A binder to this site on the RNase A-like domain-containing protein from Bacillus has to cover exposed leucines while also accommodating the charged and polar groups around them. The leucines lie among glutamates and a glutamine on a helical surface, next to loops bearing arginine, glycine, serine and threonine. The binder is a nanobody (VHH), and both chains are numbered sequentially. All structures and binding effects here are computed, not measured, and may be mistaken.

Target sequence: VPGGGLGAHEARGGHLLERHVGKTDEELLQRLESDTRITGASTFTDRATAENIANNVLNNPRNQELIQNWLNNSRNNRPLALPYSGNEIIGRGIQRGSTTIEEMTNAKIILKKDANGKFILTGYPN

Starting nanobody: QVQLVETGGGLVQPGGSLRLSCTASGFTIEGKGLTWYRQAPGKQRELVAVIFTAGDEANYTDSVRGRFTISRDNTKNMVYLQMNSLKPEDTAVYYCNVIGLKSWGQGTQVTVSS

A model of the two together, with the target as the first chain:
């Protein structure tokens, strides 16, 4: 993963590893219980999967163009959301109002920028 | 000491009813999300019913919806599962829990057999 791997992004203030890697079903339910604003809670299967997805998203040439344009726009400090679409299971999650844990093949990677450039703020399967 | 004790299981014929009870001690259930799980032999534990703190509606897995009802009595610190129209596939050990609690009770066995 560009930027020194997911651990380096986490050290800058990201929460992907803390919130969205290797969570149990009980931890997903706890996430829904504690944060009434979210409509779902999800987790990448493991760290290797999360690193692979983040790497694919950040090295995608179309995304690199979007990232560069976003970085060059000094008036836009909003996070940048980058989608991933795949055909293999990369995680699982639960929607509010359901008792079913669903297998997931898609994801989002969310970038934030600061004075030191960009970093991965968060990411999750969907 | 935090403890959950499930009772009310037993052997019942198909079409029968059971009411499971869960006594919580060492903490209060009021204001907390509540769950029931079950585990059949050779299968993973599955979520059967849940009430979240922010909602007042219970959610059920499809196989039990309309037959099972989760409820609570905050004054007695108890959780219930009313099970009607029982089927052989409902045979399992049933566990109550509270969202965020990592401790489990021993569970109560429900066996549905003719």
């Amino acid at each position: 993963v560009p930027g020194g791997g997911l651990g380096a992004h986490e050290a800058r203030g990201g929460h992907l590893l803390e919130r969205h890697v290797g969570k149990t079903d009980e931890e997903l339910l706890q996430r829904l219980e504690s944060d009434t604003r979210i409509t779902g809670a999800s987790t990448f299967t493991d760290r290797a999967t999360a690193e692979n997805i983040a790497n694919n998203v950040l090295n995608n040439p179309r995304n690199q163009e979007l990232i560069q344009n976003w970085l060059n726009n000094s008036r836009n400090n909003r996070p940048l959301a980058l989608p991933y679409s795949g055909n293999e299971i990369i995680g699982r999650g639960i929607q509010r109002g359901s008792t079913t844990i669903e297998e997931m093949t898609n994801a989002k990677i969310i970038l934030k920028k600061d004075a030191n450039g960009k970093f991965i703020l968060t990411g999750y399967p969907n | 000491q935090v403890q959950l004790v499930e009772t009310g299981g037993g052997l019942v014929q198909p079409g029968g009813s059971l009411r499971l009870s869960c006594t919580a001690s060492g903490f209060t259930i009021e204001g907390k999300g509540l769950t029931w799980y079950r585990q059949a032999p050779g299968k993973q534990r599955e979520l059967v019913a849940v009430i979240f703190t922010a909602g007042d509606e219970a959610n059920y897995t499809d196989s039990v919806r309309g037959r099972f009802t989760i409820s609570r009595d905050n004054t007695k610190n108890m959780v219930y599962l009313q099970m009607n129209s029982l089927k052989p596939e409902d045979t399992a050990v049933y566990y109550c829990n509270v969202i965020g609690l990592k401790s489990w009770g021993q569970g109560t066995q429900v066996t549905v057999s003719s």

In the starting model, nanobody Gly33 (CDR1) and Thr53 (CDR2) hydrogen-bond to target Glu33. Phe52 (CDR2) and Ile99 (CDR3) cover the helical surface around target Leu29, while Val50 and Asn59 (CDR2) meet the loop spanning target Gly97 to Thr99. The framework adds a salt bridge from Arg45 to target Glu26, a backbone hydrogen bond from Thr61 to target Thr99, and packing by Leu47 and Trp104. All mutations are in the nanobody.

Trial 1 combines K32R in CDR1 with F52Y in CDR2 and is predicted to be beneficial. Arg32, like the lysine before it, only grazes target Glu33. Tyr52 keeps the ring's packing on target Leu32 and Glu33 but gives up Leu29, and nanobody Trp104 loses contact with target Glu26. A hydroxyl may suit this partly polar surface, but the contacts do not explain the gain, and neither mutation can be credited alone. This variant becomes the current lead.

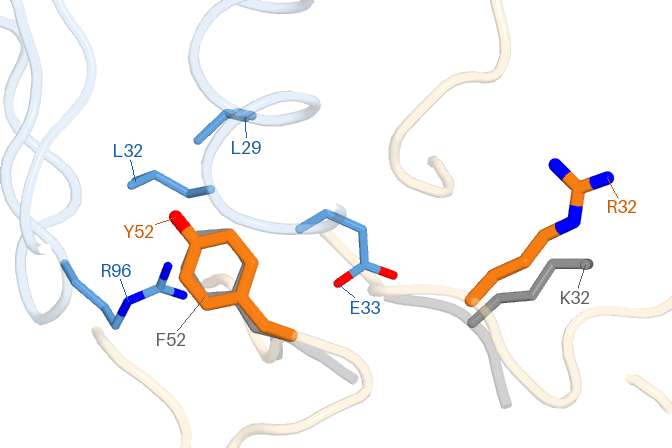
F52Y and K32R near target Leu29, Leu32, Glu33 and Arg96, with old side chains in gray, new ones in orange and target residues in blue. Only one of the repeated predictions is pictured each time, with dashes for its possible hydrogen bonds; the description keeps to bonds found in a majority of the models.

Trial 2 pairs Y52V with G100W in CDR3 and is predicted to bind much worse. The complex can no longer be modelled reliably. Valine may be too short to cover target Leu32 and Glu33 as the ring does, and tryptophan adds considerable bulk where glycine just brushes target Gln30. Either could be responsible.

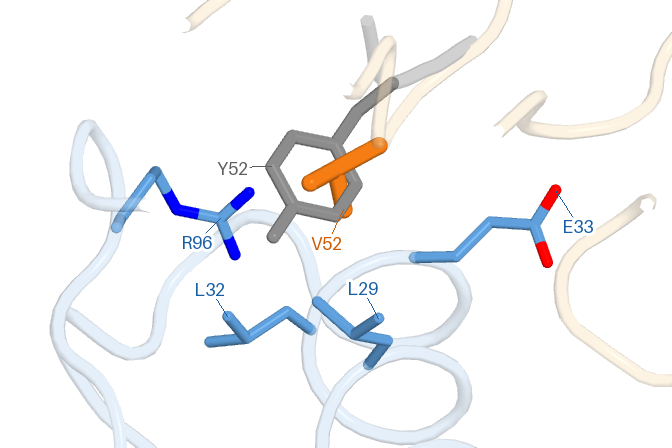
Y52V beside target Leu29, Leu32, Glu33 and Arg96.

In trial 3, Y52W is joined by I99V and K102H in CDR3, and the predicted effect is strongly deleterious. No dependable binding mode emerges. Tryptophan enlarges the ring at position 52, while valine removes a carbon from a side chain resting on target Leu29, Gln30 and Glu33. Lys102 has no stable contact to lose, so disturbed packing at the other two positions is a plausible cause.

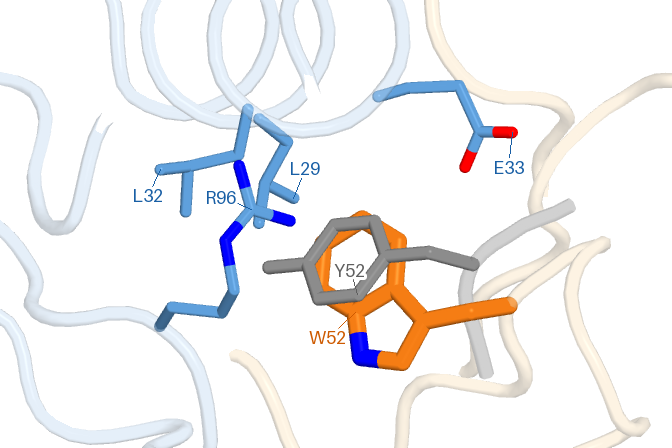
Y52W with target Leu29, Leu32, Glu33 and Arg96.

Trial 4 introduces G31P in CDR1 with V50L and T53D in CDR2, and is predicted to bind far worse. Its placement on the target is uncertain. In the current lead, Gly31 lightly touches target Glu33, and Val50 skims target Ser98 and Thr99. Thr53 is more closely engaged, bonding to Glu33 through both backbone and side chain. Aspartate would set one carboxylate against another there, although proline's rigidity or leucine's size may also matter.

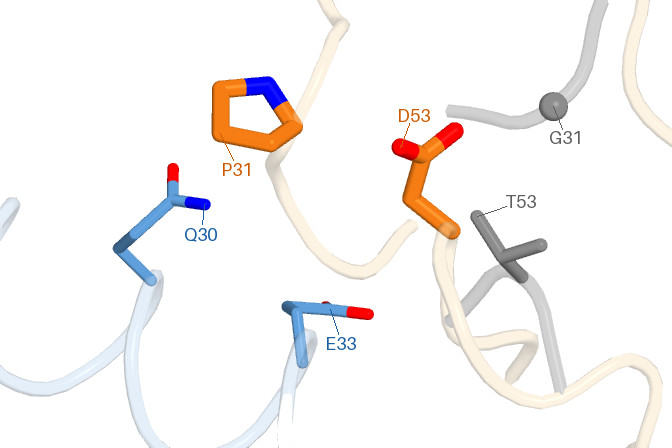
T53D and G31P near target Gln30 and Glu33.

Trial 5 applies T53D with N59F and I99L, a set predicted to be highly deleterious. The model settles on no clear arrangement. Besides the possible repulsion from target Glu33, a large ring replaces the asparagine lying against target Gly97, and leucine shifts the branch point of the side chain covering target Leu29. Their effects cannot be separated.

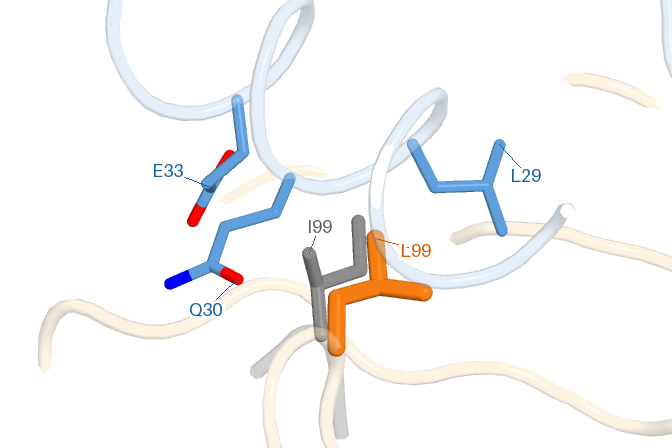
I99L beside target Leu29, Gln30 and Glu33, with the variant overlaid on the earlier design's pose.

Trial 6 makes the single mutation G33A and is predicted to bind much worse. One added methyl group is enough to leave the complex without a credible model. Nanobody Gly33 hydrogen-bonds to target Glu33 through its backbone, which alanine could in principle also do. The inference is that this close approach leaves no room for a side chain, or needs a backbone conformation that favors glycine.

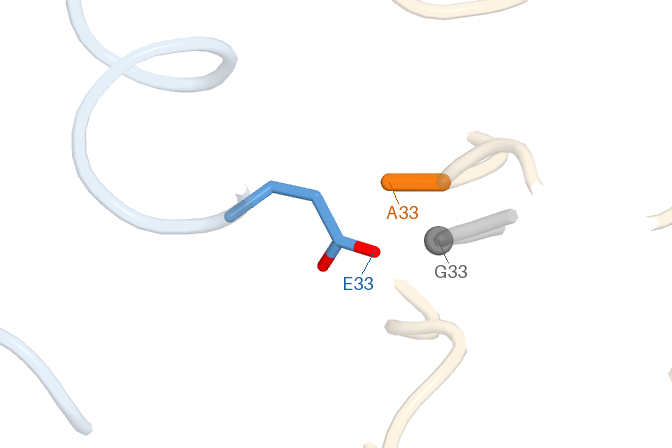
G33A next to target Glu33.

For trial 7, G33D with Y52F, the prediction is strongly deleterious. No trustworthy complex is obtained. Phenylalanine already packs on target Leu32 and Glu33 in the starting design, so suspicion falls mainly on aspartate, which adds both bulk and negative charge where glycine bonds to the target glutamate.

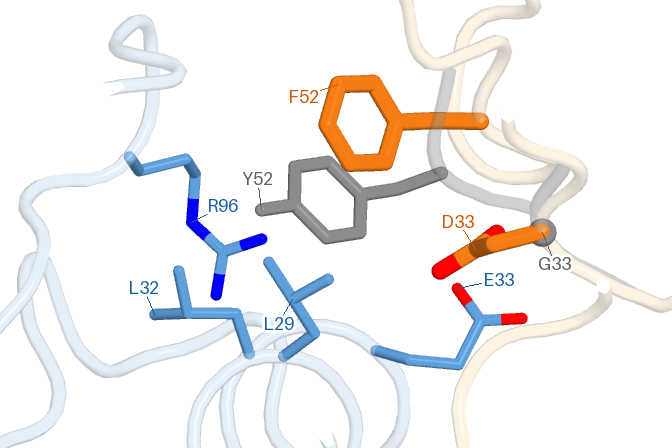
Y52F and G33D near target Leu29, Leu32, Glu33 and Arg96, superimposed on the earlier design's pose.

Trial 8 couples G33D with T53L and is predicted to bind far worse. The docking is unresolved, and both hydrogen-bonding partners of target Glu33 have been altered. Leucine lacks the threonine hydroxyl and would put hydrocarbon beside a carboxylate, though the loss of nanobody Gly33 might suffice by itself.

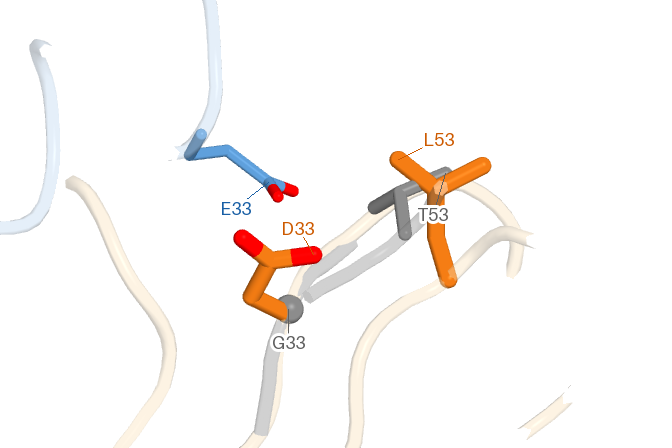
T53L and G33D around target Glu33, with the variant placed in the earlier design's pose.

G100K, the only mutation in trial 9, is predicted to be strongly deleterious. Glycine's faint contact with target Gln30 gives way to a model with no reliable interface. A long, flexible, charged side chain may fit poorly here despite the glutamates on the target helix, but the contacts do not establish why.

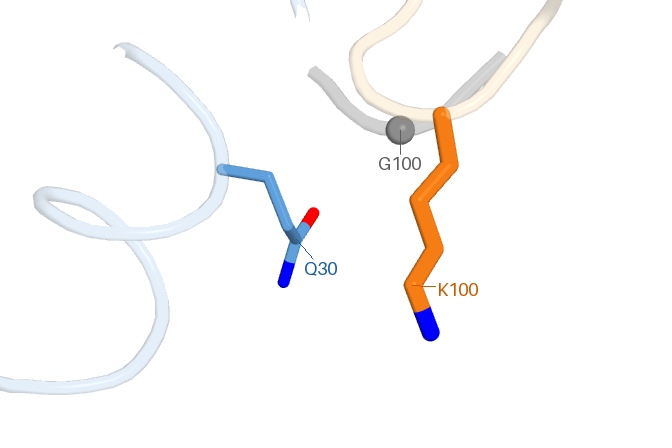
G100K beside target Gln30.

Trial 10 tests G33T alone and is predicted to bind much worse. The nanobody takes up no well-defined position. Threonine's hydroxyl could in principle bond to target Glu33, yet it fares as alanine does, supporting the idea that any side chain disturbs the glycine's backbone contact.

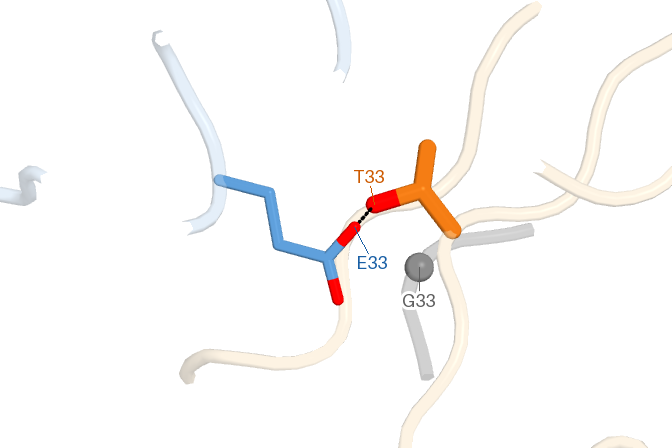
G33T next to target Glu33.

In trial 11, R32Y on its own is predicted to be highly deleterious. Tyr32 grazes target Glu33 just as Arg32 does, so the contacts do not account for the drop. Losing a positive charge near an acidic surface is one possible reason, and an altered CDR1 conformation is another.

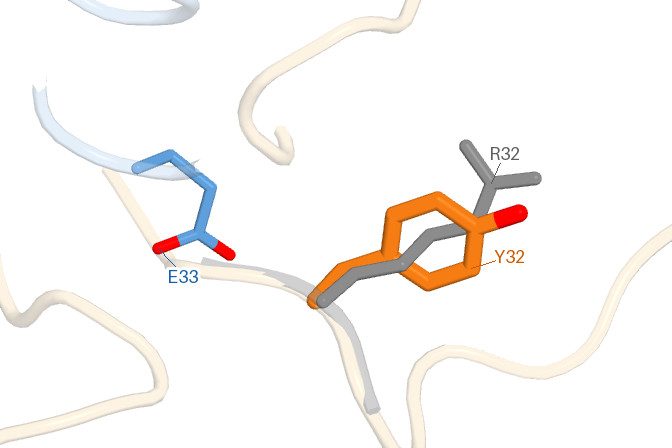
R32Y near target Glu33.

Trial 12 makes the CDR2 mutation N59T and is predicted to bind better. Asparagine rests only on target Gly97, whereas threonine also reaches Ser98 and Thr99. Its compact, branched side chain, carrying both a methyl and a hydroxyl, appears to fit this loop of small residues more closely. The variant becomes the current lead, retaining K32R and F52Y.

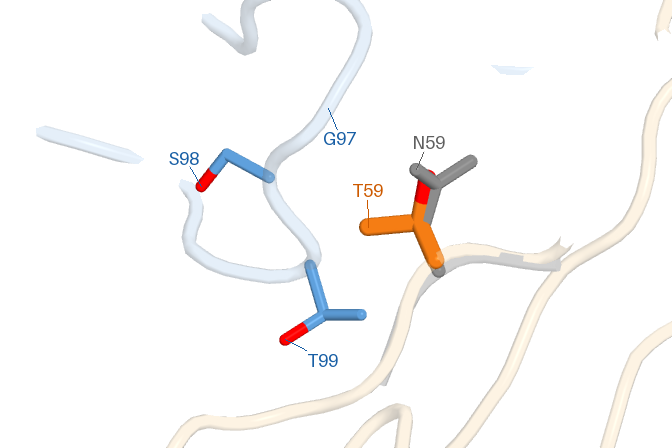
N59T against target Gly97, Ser98 and Thr99.

Trial 13 combines L34P in CDR1, A54T in CDR2 and the reversion T59N, and is predicted to bind far worse. No convincing complex forms in the model. Leu34 has no persistent target contact, but proline could distort the backbone next to nanobody Gly33. Threonine adds bulk where Ala54 brushes target Thr36. The reversion presumably forfeits the broader loop packing, although earlier leads dock with Asn59, so it is unlikely to be the whole cause.

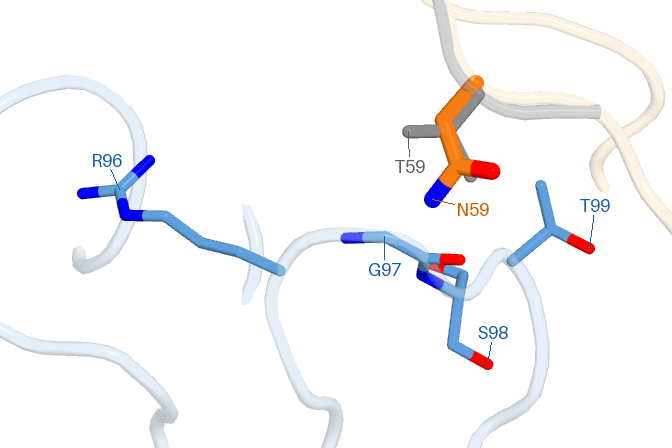
T59N near target Arg96, Gly97, Ser98 and Thr99, overlaid on the earlier design's pose.

R32Y and G33P together make up trial 14, with a strongly deleterious predicted effect. The binding geometry is indeterminate. Proline lacks the backbone NH that glycine can offer to target Glu33, and tyrosine again removes the neighboring positive charge. Both positions have already proved sensitive to single mutations.

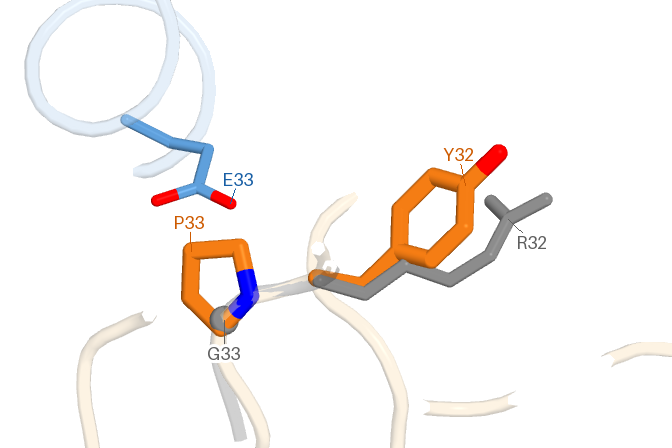
G33P and R32Y near target Glu33, with the variant set onto the earlier design's pose.

Trial 15 joins G33K to T59N and is predicted to bind much worse. The model yields no secure placement. Lysine complements the charge of target Glu33, but any attraction apparently fails to offset replacing the glycine and giving up threonine's fit against target Gly97 to Thr99.

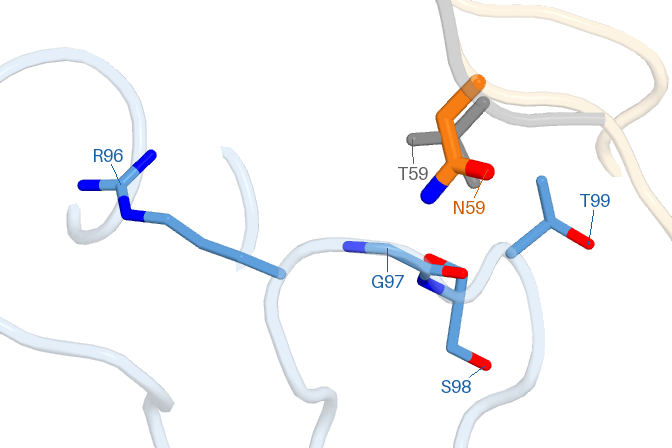
T59N beside target Arg96, Gly97, Ser98 and Thr99, superimposed on the earlier design's pose.

Trial 16 brings together G55D in CDR2 with G100P and L101F in CDR3, and is predicted to be beneficial. Neither Gly55 nor Leu101 has a lasting target contact, but Asp55 forms a salt bridge with target Arg96, and Phe101 packs on target Glu26 and Leu29. Gly100, which in the current lead makes a backbone hydrogen bond to target Gln30, becomes a proline that packs on that residue. Unlike lysine or tryptophan, proline is compact and may stiffen CDR3. Nanobody Leu47 loses its contact with target Leu29, and Thr61 its bond to target Thr99. The gains appear to outweigh these losses, though no mutation is isolated, and all three are kept.

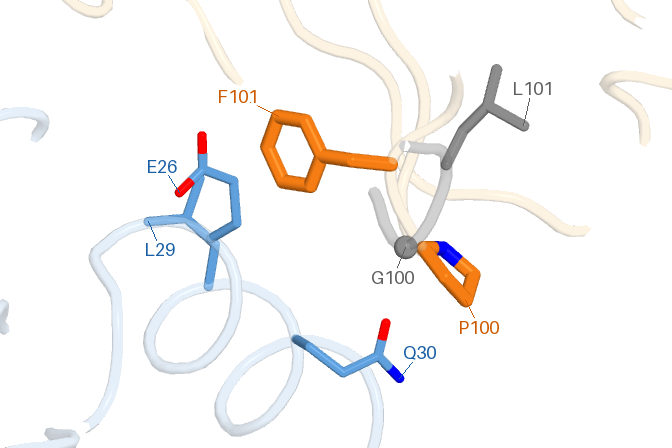
L101F and G100P against target Glu26, Leu29 and Gln30.

The best design overall carries K32R, F52Y, G55D, N59T, G100P and L101F. It is predicted to bind far better than the starting nanobody, and its interface is modelled with confidence.

Final nanobody: QVQLVETGGGLVQPGGSLRLSCTASGFTIEGRGLTWYRQAPGKQRELVAVIYTADDEATYTDSVRGRFTISRDNTKNMVYLQMNSLKPEDTAVYYCNVIPFKSWGQGTQVTVSS

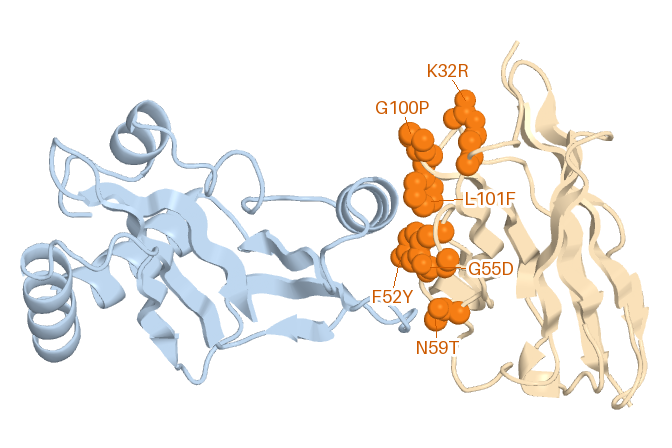
The whole final complex, with the target in pale blue, the nanobody in pale orange and side chains that differ from the start as orange spheres.

The predictions favor a binder organized around target Glu33, with glycine at nanobody position 33 for a close backbone hydrogen bond, threonine at 53 for backbone and side-chain bonds, and a positive residue at 32. The helical surface is best covered by nonpolar and aromatic groups: Tyr52 on target Leu32 and Glu33, Ile99 on Leu29, Gln30 and Glu33, Pro100 on Gln30, and Phe101 on Glu26 and Leu29. The target's loops are matched by small residues and a complementary charge, with nanobody Ala54 on Thr36, Thr59 on Gly97 and Ser98, and Asp55 paired with Arg96, while framework Leu47 rests on target Thr99.

The predictions most clearly disfavor a side chain at nanobody position 33, tyrosine at 32 and lysine at 100. Replacing Thr53, resizing the ring at 52 and reshaping Ile99 also look unfavorable, although that evidence comes only from combined mutations.